# A helical minibinder on the surface of a HIT domain protein

The binder covered a patch of a HIT domain-containing protein from Lachnoanaerobaculum formed by two helical stretches and nearby loops. This surface offered hydrophobic side chains, exposed backbone groups and charges of both signs.

Target sequence: MKDNNCAYCVQGDLLDKFGYPVGQMESGYLYIFKEQTKMGRVILAYKDHVSEIVDISDEERNLFFADVNKIAKVVHKVFAPSKVNYGMYGDTGCHLHMHIVPKYEGGDEWGSTFTMNPDKKYLKDSDYEEMAKIFRRDLNIEK

Starting minibinder, 63 residues: IREEVIRLYEELVRQGKANLARDLINQIQRLYNKIQATDDEDAKDKLERTLNIAESFFIDEFQ

Backbone model:
Amino acid sequence: MKDNNCAYCVQGDLLDKFGYPVGQMESGYLYIFKEQTKMGRVILAYKDHVSEIVDISDEERNLFFADVNKIAKVVHKVFAPSKVNYGMYGDTGCHLHMHIVPKYEGGDEWGSTFTMNPDKKYLKDSDYEEMAKIFRRDLNIEK
Amino acid sequence: IREEVIRLYEELVRQGKANLARDLINQIQRLYNKIQATDDEDAKDKLERTLNIAESFFIDEFQ
Repeated sequence: MKDNNCAYCVQGDLLDKFGYPVGQMESGYLYIFKEQTKMGRVILAYKDHVSEIVDISDEERNLFFADVNKIAKVVHKVFAPSKVNYGMYGDTGCHLHMHIVPKYEGGDEWGSTFTMNPDKKYLKDSDYEEMAKIFRRDLNIEK
Repeated sequence: IREEVIRLYEELVRQGKANLARDLINQIQRLYNKIQATDDEDAKDKLERTLNIAESFFIDEFQ
């Protein structure tokens, strides 16, 4: 089901407020989170408008987490984090998505949860596109 | 690591403001170290592109 008020369903201007498009994976769509306090932070949004992992089949759930793992491997390879954190939160959003967040030992929020919607650091558009090209190449996906 | 990044970070330290850049300077250091330890040219190229993004951001933020 699609929702006309959901940024992941409609995309375009609604999504552009917080996400930079990378490309389609098998289970969903990959976006660079525009706020880059944790540089390399991305979102995998599930392909359909479903609320939570309990709303999809075991096979679809396994595929979603397989894509999360593929993305996380690229993040480790290219952004050199100490660890990657994973968050599926959606009290107000009804579209399944995973935040994939690189973190650095000794850095901000090490040992605690990452801030969901910081509003501190944004890159130039050319930098988002360069970052997106890195993901596309390693994941073998197109825009 | 670019000389301008080093100079700007040293100025932040001198002003007692190193905490403002701690995450970013740590990431830059880790990227640099990983580049030096990586033999694969494709992986090295991607790390260098990431390093350029992080260094450019650092300079823009703290100049």

All structures and binding outcomes here were computed predictions, and none was measured experimentally.

The binder's second helix lay against target Phe79, Ala80 and the loop carrying Tyr104. Its third helix crossed target Val78 and followed the helix running through Asp127 to Asp138. Each trial mutated the template, meaning the best binder design up to that point.

## Contacts along the second and third helices

Trial 1 combined p.Asn26Glu in the second helix with p.Lys46Gln in the third. Under these mutations, predicted affinity rose sharply, and the variant became the template. Binder Lys46 had formed a salt bridge with target Asp138 but sat near the positive Lys77. Neutral Gln46 hydrogen-bonded to both, plausibly relieving repulsion. Binder Asn26 had only grazed the target, whereas Glu26 rested against its Tyr104, and binder Arg22 gained a salt bridge to target Asp108. Neither mutation could be credited alone.

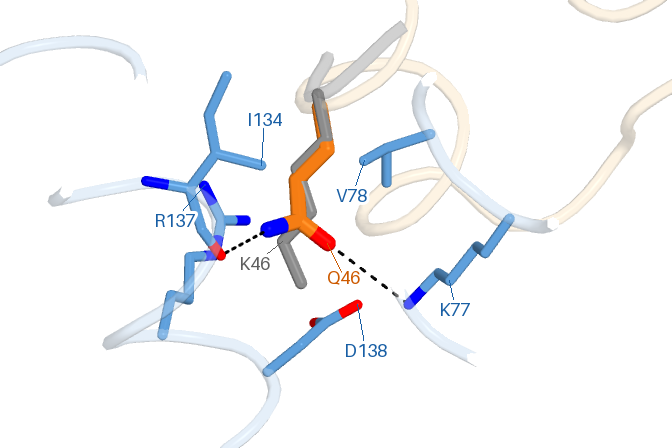
The p.Lys46Gln site, with the old side chain gray, the new one orange, and target Lys77, Val78, Ile134, Arg137 and Asp138 blue. These views use one predicted model apiece and draw its polar contacts as dashes; the text counts only contacts that most of the models share.

Trial 2 placed p.Gln27Ile in the second helix. For this variant, predicted binding deteriorated, and the template was kept. Binder Gln27 had hydrogen-bonded to target Tyr104 and to the backbone of Met39 and Phe79. Isoleucine still leaned on Tyr104, but its hydrocarbon side chain could make none of those bonds, a likely cause of the decline. Salt bridges to target Lys38 and Asp108 also disappeared.

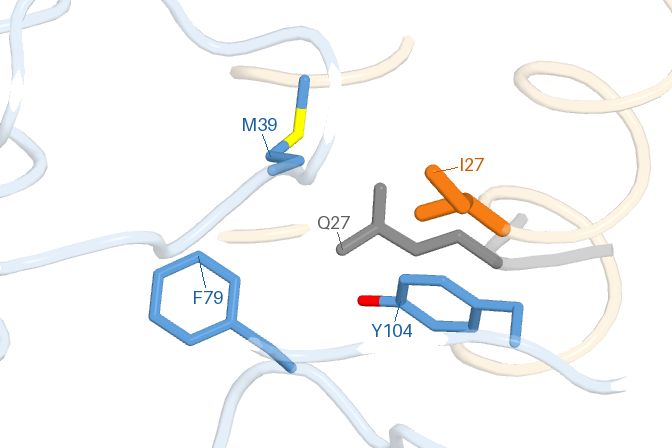
The p.Gln27Ile site beside target Met39, Phe79 and Tyr104.

Trial 3 introduced p.Ile53Gln in the third helix. The variant was predicted to bind far worse and was discarded. Binder Ile53 had nestled among target Met39, Asp127, Glu130 and Met131. No reliable complex emerged with glutamine, perhaps because a polar amide was a poor partner for the two methionines.

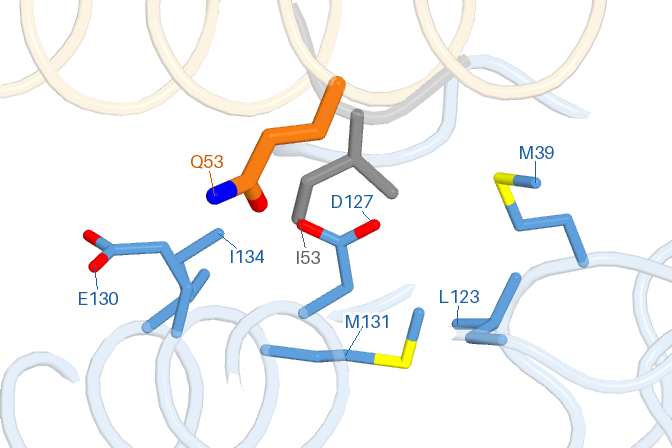
The p.Ile53Gln variant laid onto the template's pose, near target Met39, Asp127, Glu130 and Met131.

Trial 4 paired p.Leu31Phe in the second helix with p.Arg49Tyr in the third. Under this pair, computed affinity fell steeply, and neither was retained. Binder Leu31 had touched target Phe79 and Ala80, while binder Arg49 had formed a salt bridge with target Glu130. The variant could not be placed with confidence. Crowding by phenylalanine, loss of the charge pair, or both might have been responsible.

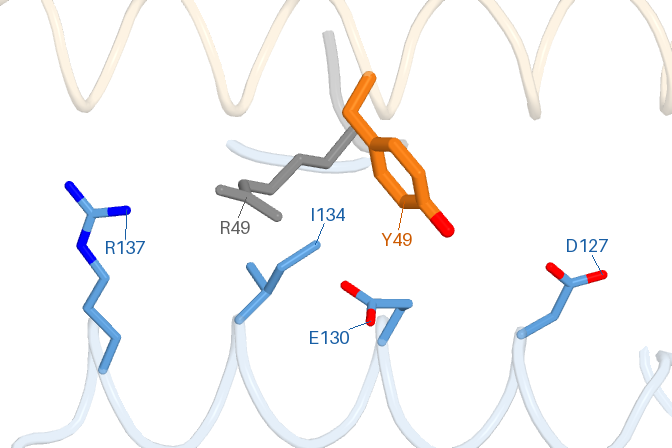
The p.Arg49Tyr site with target Asp127, Glu130, Ile134 and Arg137.

Trial 5 made p.Asp42Lys near the start of the third helix. For this variant, modelled binding weakened, so aspartate stayed. Binder Asp42 had formed a salt bridge with target Arg137, despite lying near the negative Asp138. Lysine put a positive charge beside that arginine, probably turning attraction into repulsion.

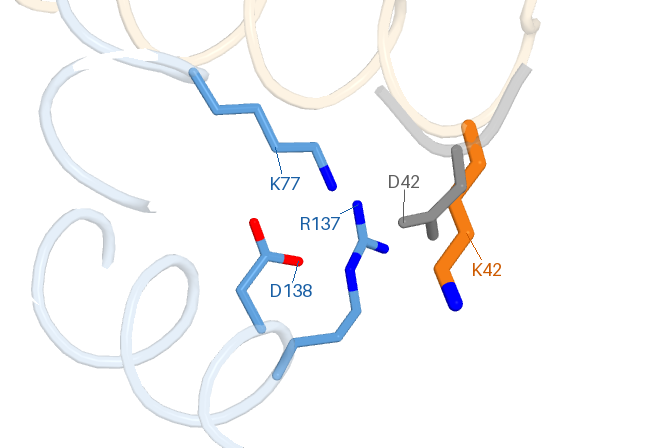
The p.Asp42Lys site with target Lys77, Arg137 and Asp138.

In trial 6, the p.Ile53Phe variant was predicted to bind much worse and was dropped. Binder Ile53 had fitted against target Met39 and Met131, but phenylalanine yielded no trustworthy arrangement. Together with the glutamine result, this suggested that the site selected for size and shape as well as hydrophobicity.

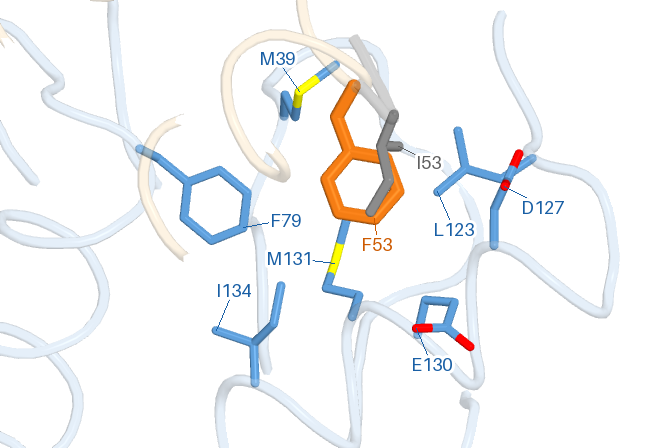
The p.Ile53Phe site among target Met39, Phe79, Leu123, Met131 and Ile134.

Trial 7 tested p.Gln46Glu in the third helix. Under this mutation, predicted affinity went up, and Glu46 entered the template. Glutamine's hydrogen bonds to target Lys77 and Asp138 gave way to salt bridges with Lys77 and Arg137, while the similarly sized side chain lay against Val78 and Ile134. Attraction to the two positive residues apparently outweighed repulsion from Asp138.

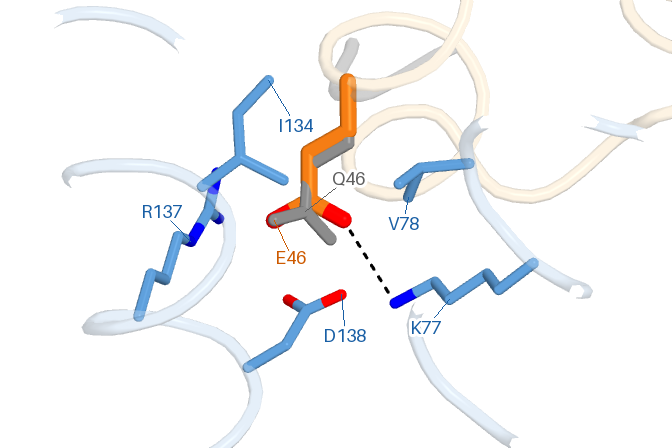
The p.Gln46Glu site with target Lys77, Val78, Ile134, Arg137 and Asp138.

## Around the target's Lys77 to Ser82 stretch

Trial 8 joined p.Arg30Lys in the second helix to p.Ala43Asp in the third. For this variant, predicted binding deteriorated greatly, and both were rejected. Binder Arg30 had hydrogen-bonded to the backbone of target Ala80 and Pro81 and rested on Tyr104. Lysine, lacking the broad guanidinium group, bonded only to target Ser82, and binder Asp23 and Glu26 also lost contacts. Binder Asp43 gained a salt bridge to target Lys77, which alanine had scarcely reached. Losing the arginine was a plausible cause, although it was not tested separately.

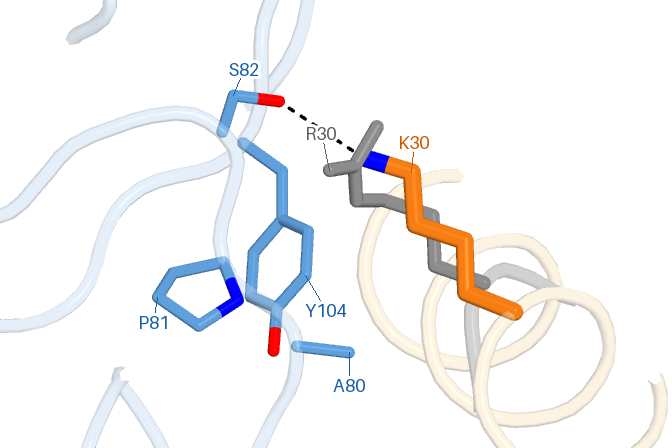
The p.Arg30Lys site beside target Ala80, Pro81, Ser82 and Tyr104.

Trial 9 put p.Thr50Ile in the middle of the third helix. The variant was expected to bind far worse, and threonine stayed. Binder Thr50 had contacted target Val78 and Phe79 while hydrogen-bonding to the Val78 backbone. Isoleucine gave no dependable complex, suggesting that the lost hydroxyl or added bulk was costly in this particular template.

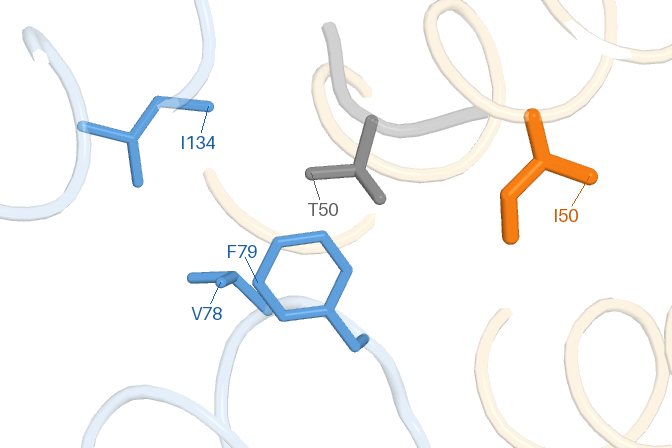
The p.Thr50Ile variant laid onto the template's pose, beside target Val78, Phe79 and Ile134.

Trial 10 combined p.Leu47Trp and p.Ile53Ser, both in the third helix. Under these mutations, modelled affinity dropped sharply, leaving the template unchanged. Binder Leu47 had lain against target Val78, and binder Ile53 against the target methionines. The variant's position was uncertain. Tryptophan might have been too large, or serine too small and polar, but the effects could not be separated.

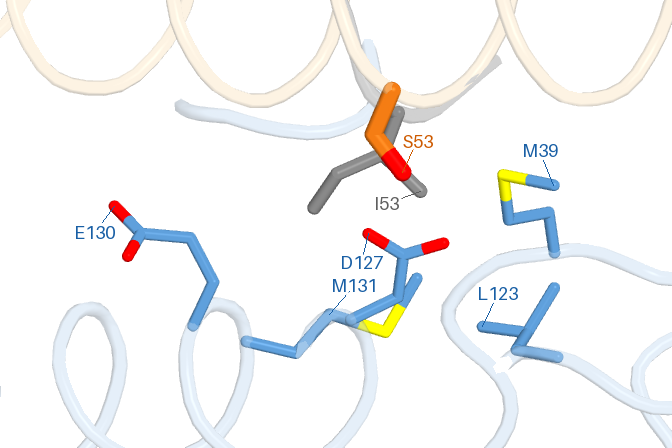
The variant carrying p.Ile53Ser laid onto the template's pose, near target Met39, Leu123, Asp127, Glu130 and Met131.

## The two ends of the third helix and the neighboring helix

Trial 11 tested p.Asp42Asn. For this variant, predicted binding persisted about unchanged, and the template stood. Asparagine replaced the salt bridge to target Arg137 with a hydrogen bond and stayed in close contact. Considered alongside the earlier lysine variant, this suggested that a neutral polar partner sufficed, whereas a positive one was unfavorable.

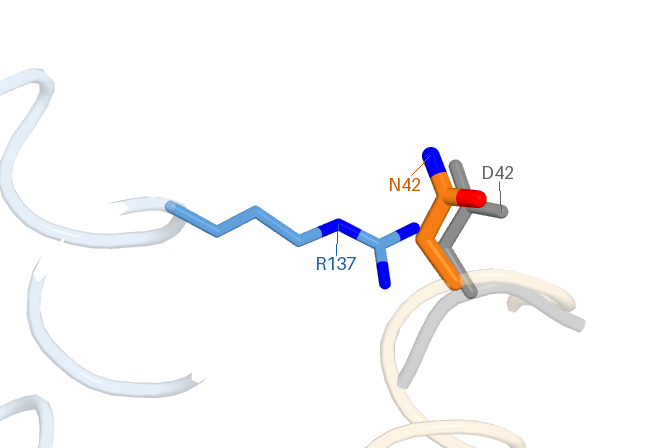
The p.Asp42Asn site beside target Arg137.

Trial 12 paired p.Lys34Asp in the second helix with p.Phe57Met in the third. The variant was computed to bind far worse and was set aside. Binder Lys34 had hydrogen-bonded to the backbone of target His76 and Lys77, and binder Phe57 had covered target Met39, Lys121 and Leu123. No convincing complex remained. Aspartate could not donate lysine's hydrogen bonds, though loss of the aromatic ring might also have mattered.

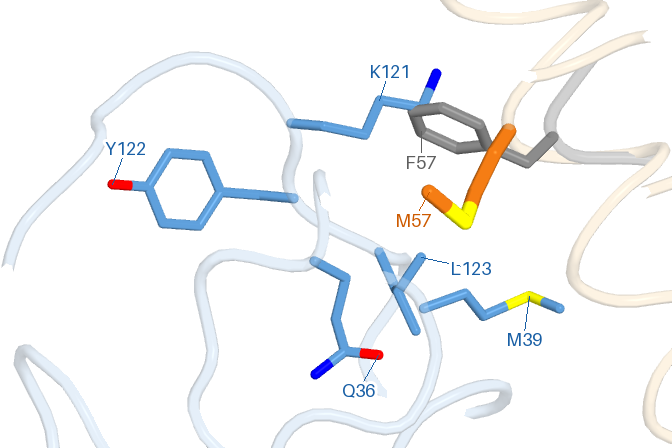
The p.Phe57Met site with target Gln36, Met39, Lys121, Tyr122 and Leu123.

In trial 13, under p.Phe57Leu, predicted affinity held roughly steady, and phenylalanine was kept. Leucine lost contact with target Lys121 but preserved those with Met39 and Leu123, and other binder residues gained contacts with that pair. An aromatic ring therefore seemed dispensable here.

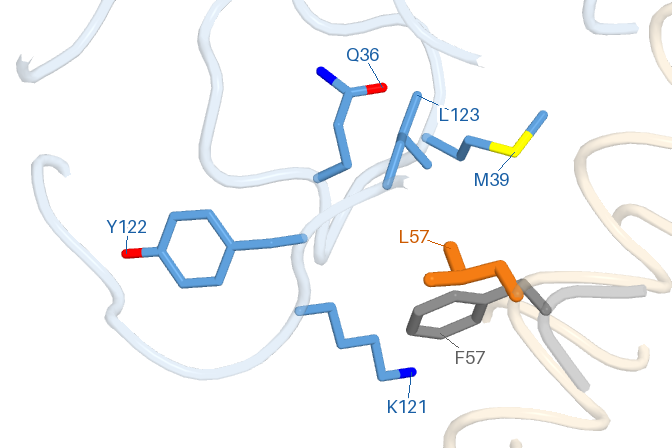
The p.Phe57Leu site with target Gln36, Met39, Lys121, Tyr122 and Leu123.

## Around target Phe79 and Met39

Trial 14 combined p.Gln27Ser in the second helix with p.Asp45Glu in the third. For this variant, modelled binding deteriorated severely, and neither was carried forward. The binder could not be positioned reliably. Its Asp45 had only brushed target Arg137, whereas its Gln27 had hydrogen-bonded to target Met39, Phe79 and Tyr104. Serine was perhaps too short to reach these partners, though a contribution from Glu45 could not be excluded.

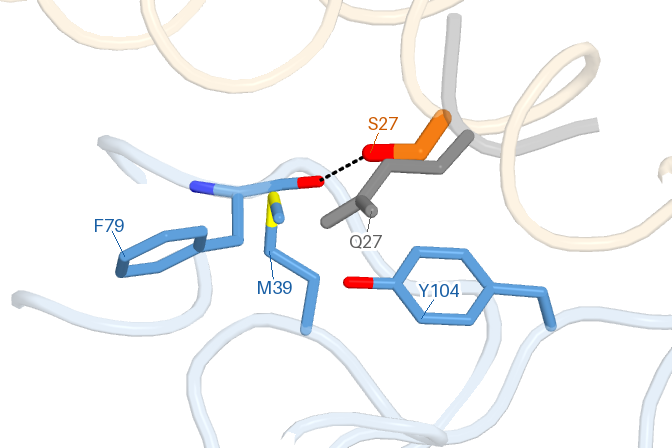
The p.Gln27Ser site beside target Met39, Phe79 and Tyr104.

Trial 15 introduced p.Leu31Ile and p.Lys34Arg, both in the second helix. The variant was predicted to bind better and became the template. Binder Ile31 kept leucine's contact with target Phe79 but gave up Ala80. Binder Arg34 now lay against that alanine and kept the backbone hydrogen bond to target His76, though not to Lys77. Binder Gln27 lost its bond to target Phe79. These contacts did not clearly explain the gain, which belonged to the pair.

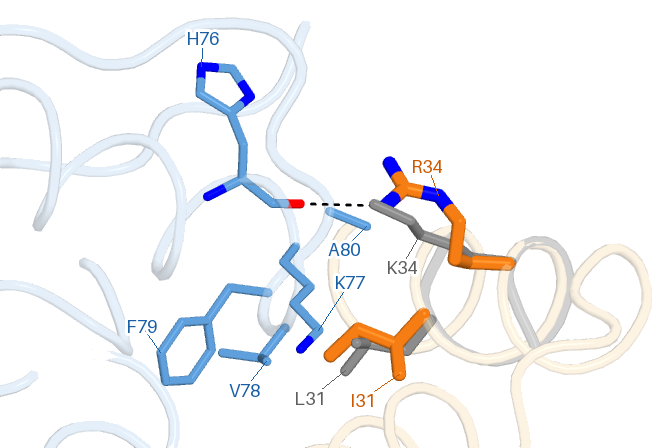
The p.Lys34Arg and p.Leu31Ile sites along target His76, Lys77, Val78, Phe79 and Ala80.

Trial 16 made p.Ala54Thr in the third helix. Under this mutation, computed affinity went down, and alanine stayed. Both side chains only skimmed target Met39, so local contacts offered no explanation. Farther away, binder Arg22 and Asp23 lost their salt bridges to target Asp108 and Lys38, possibly reflecting a shift in how the binder sat.

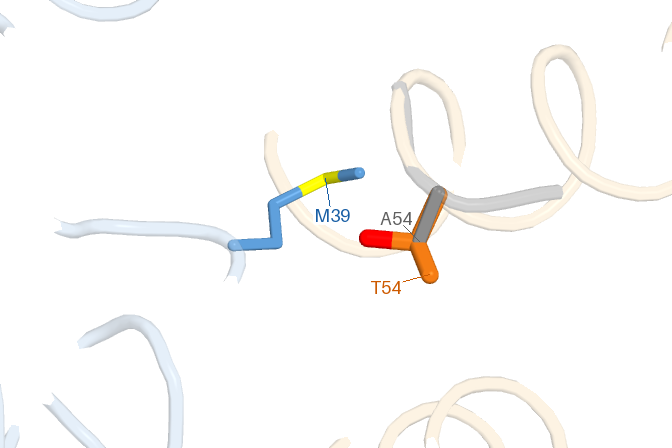
The p.Ala54Thr site beside target Met39.

Trial 17 combined p.Glu46Gln and p.Thr50Ile in the third helix. For this variant, predicted binding remained about the same, and the template was kept. Binder Gln46 exchanged salt bridges for hydrogen bonds to target Lys77 and Asp138. Binder Ile50 lost the backbone bond to target Val78 but contacted Val78, Phe79 and now Ile134. The threonine hydroxyl was thus not always required. The contrast with trial 9 might have arisen from Gln46 or from the changes at binder positions 31 and 34.

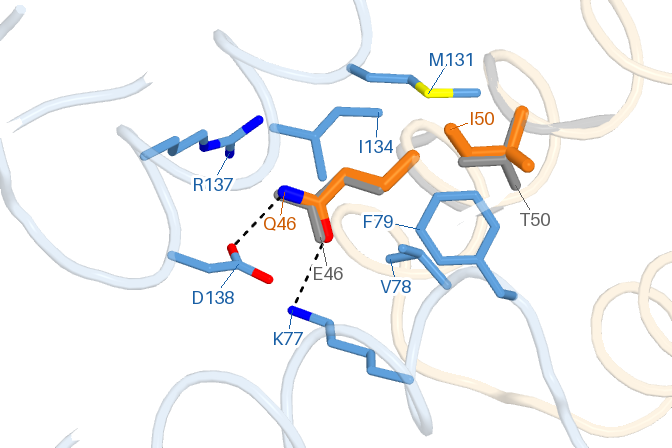
The p.Glu46Gln and p.Thr50Ile sites with target Lys77, Val78, Phe79, Ile134, Arg137 and Asp138.

## The interface as a whole

The best design came from trial 15 and was predicted to bind far better than the start, in a confidently modelled complex. Relative to the starting sequence, it carried p.Asn26Glu, p.Leu31Ile, p.Lys34Arg and p.Lys46Glu.

Final sequence: IREEVIRLYEELVRQGKANLARDLIEQIQRIYNRIQATDDEDAKDELERTLNIAESFFIDEFQ

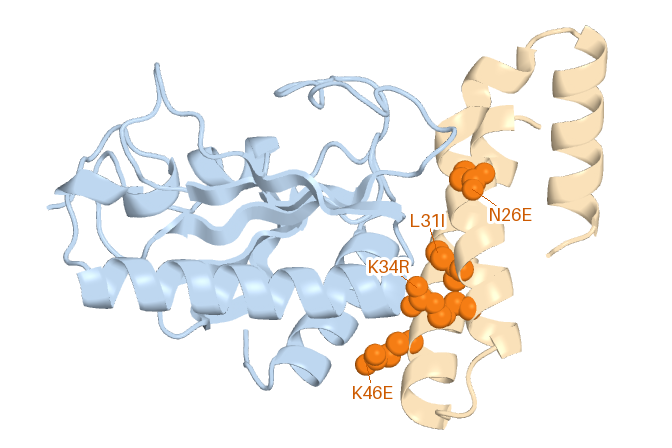
The whole final complex, with the target pale blue, the binder pale orange, and side chains differing from the start as orange spheres.

On the binder's second helix, the predictions favored long hydrogen-bond donors that reached the target backbone: glutamine at 27, arginine at 30 and arginine at 34, the last together with isoleucine at 31 against target Phe79. Binder Glu26, Gln27 and Arg30 gathered around target Tyr104.

On the third helix, they favored glutamate at 46 between target Lys77 and Arg137, aspartate or asparagine at 42, isoleucine at 53, a small alanine at 54, and phenylalanine or leucine at 57. Binder Leu47 and Thr50 covered target Val78, and binder Arg49 paired with target Glu130. Threonine was the safer choice at 50, where tolerance of isoleucine depended on the rest of the binder.

The predictions argued against a positive charge at binder position 42 and probably 46, a polar or aromatic replacement at 53, and threonine at 54. They also disfavored removing the hydrogen-bonding reach of position 27 and, on the weaker evidence of paired mutations, that of positions 30 and 34.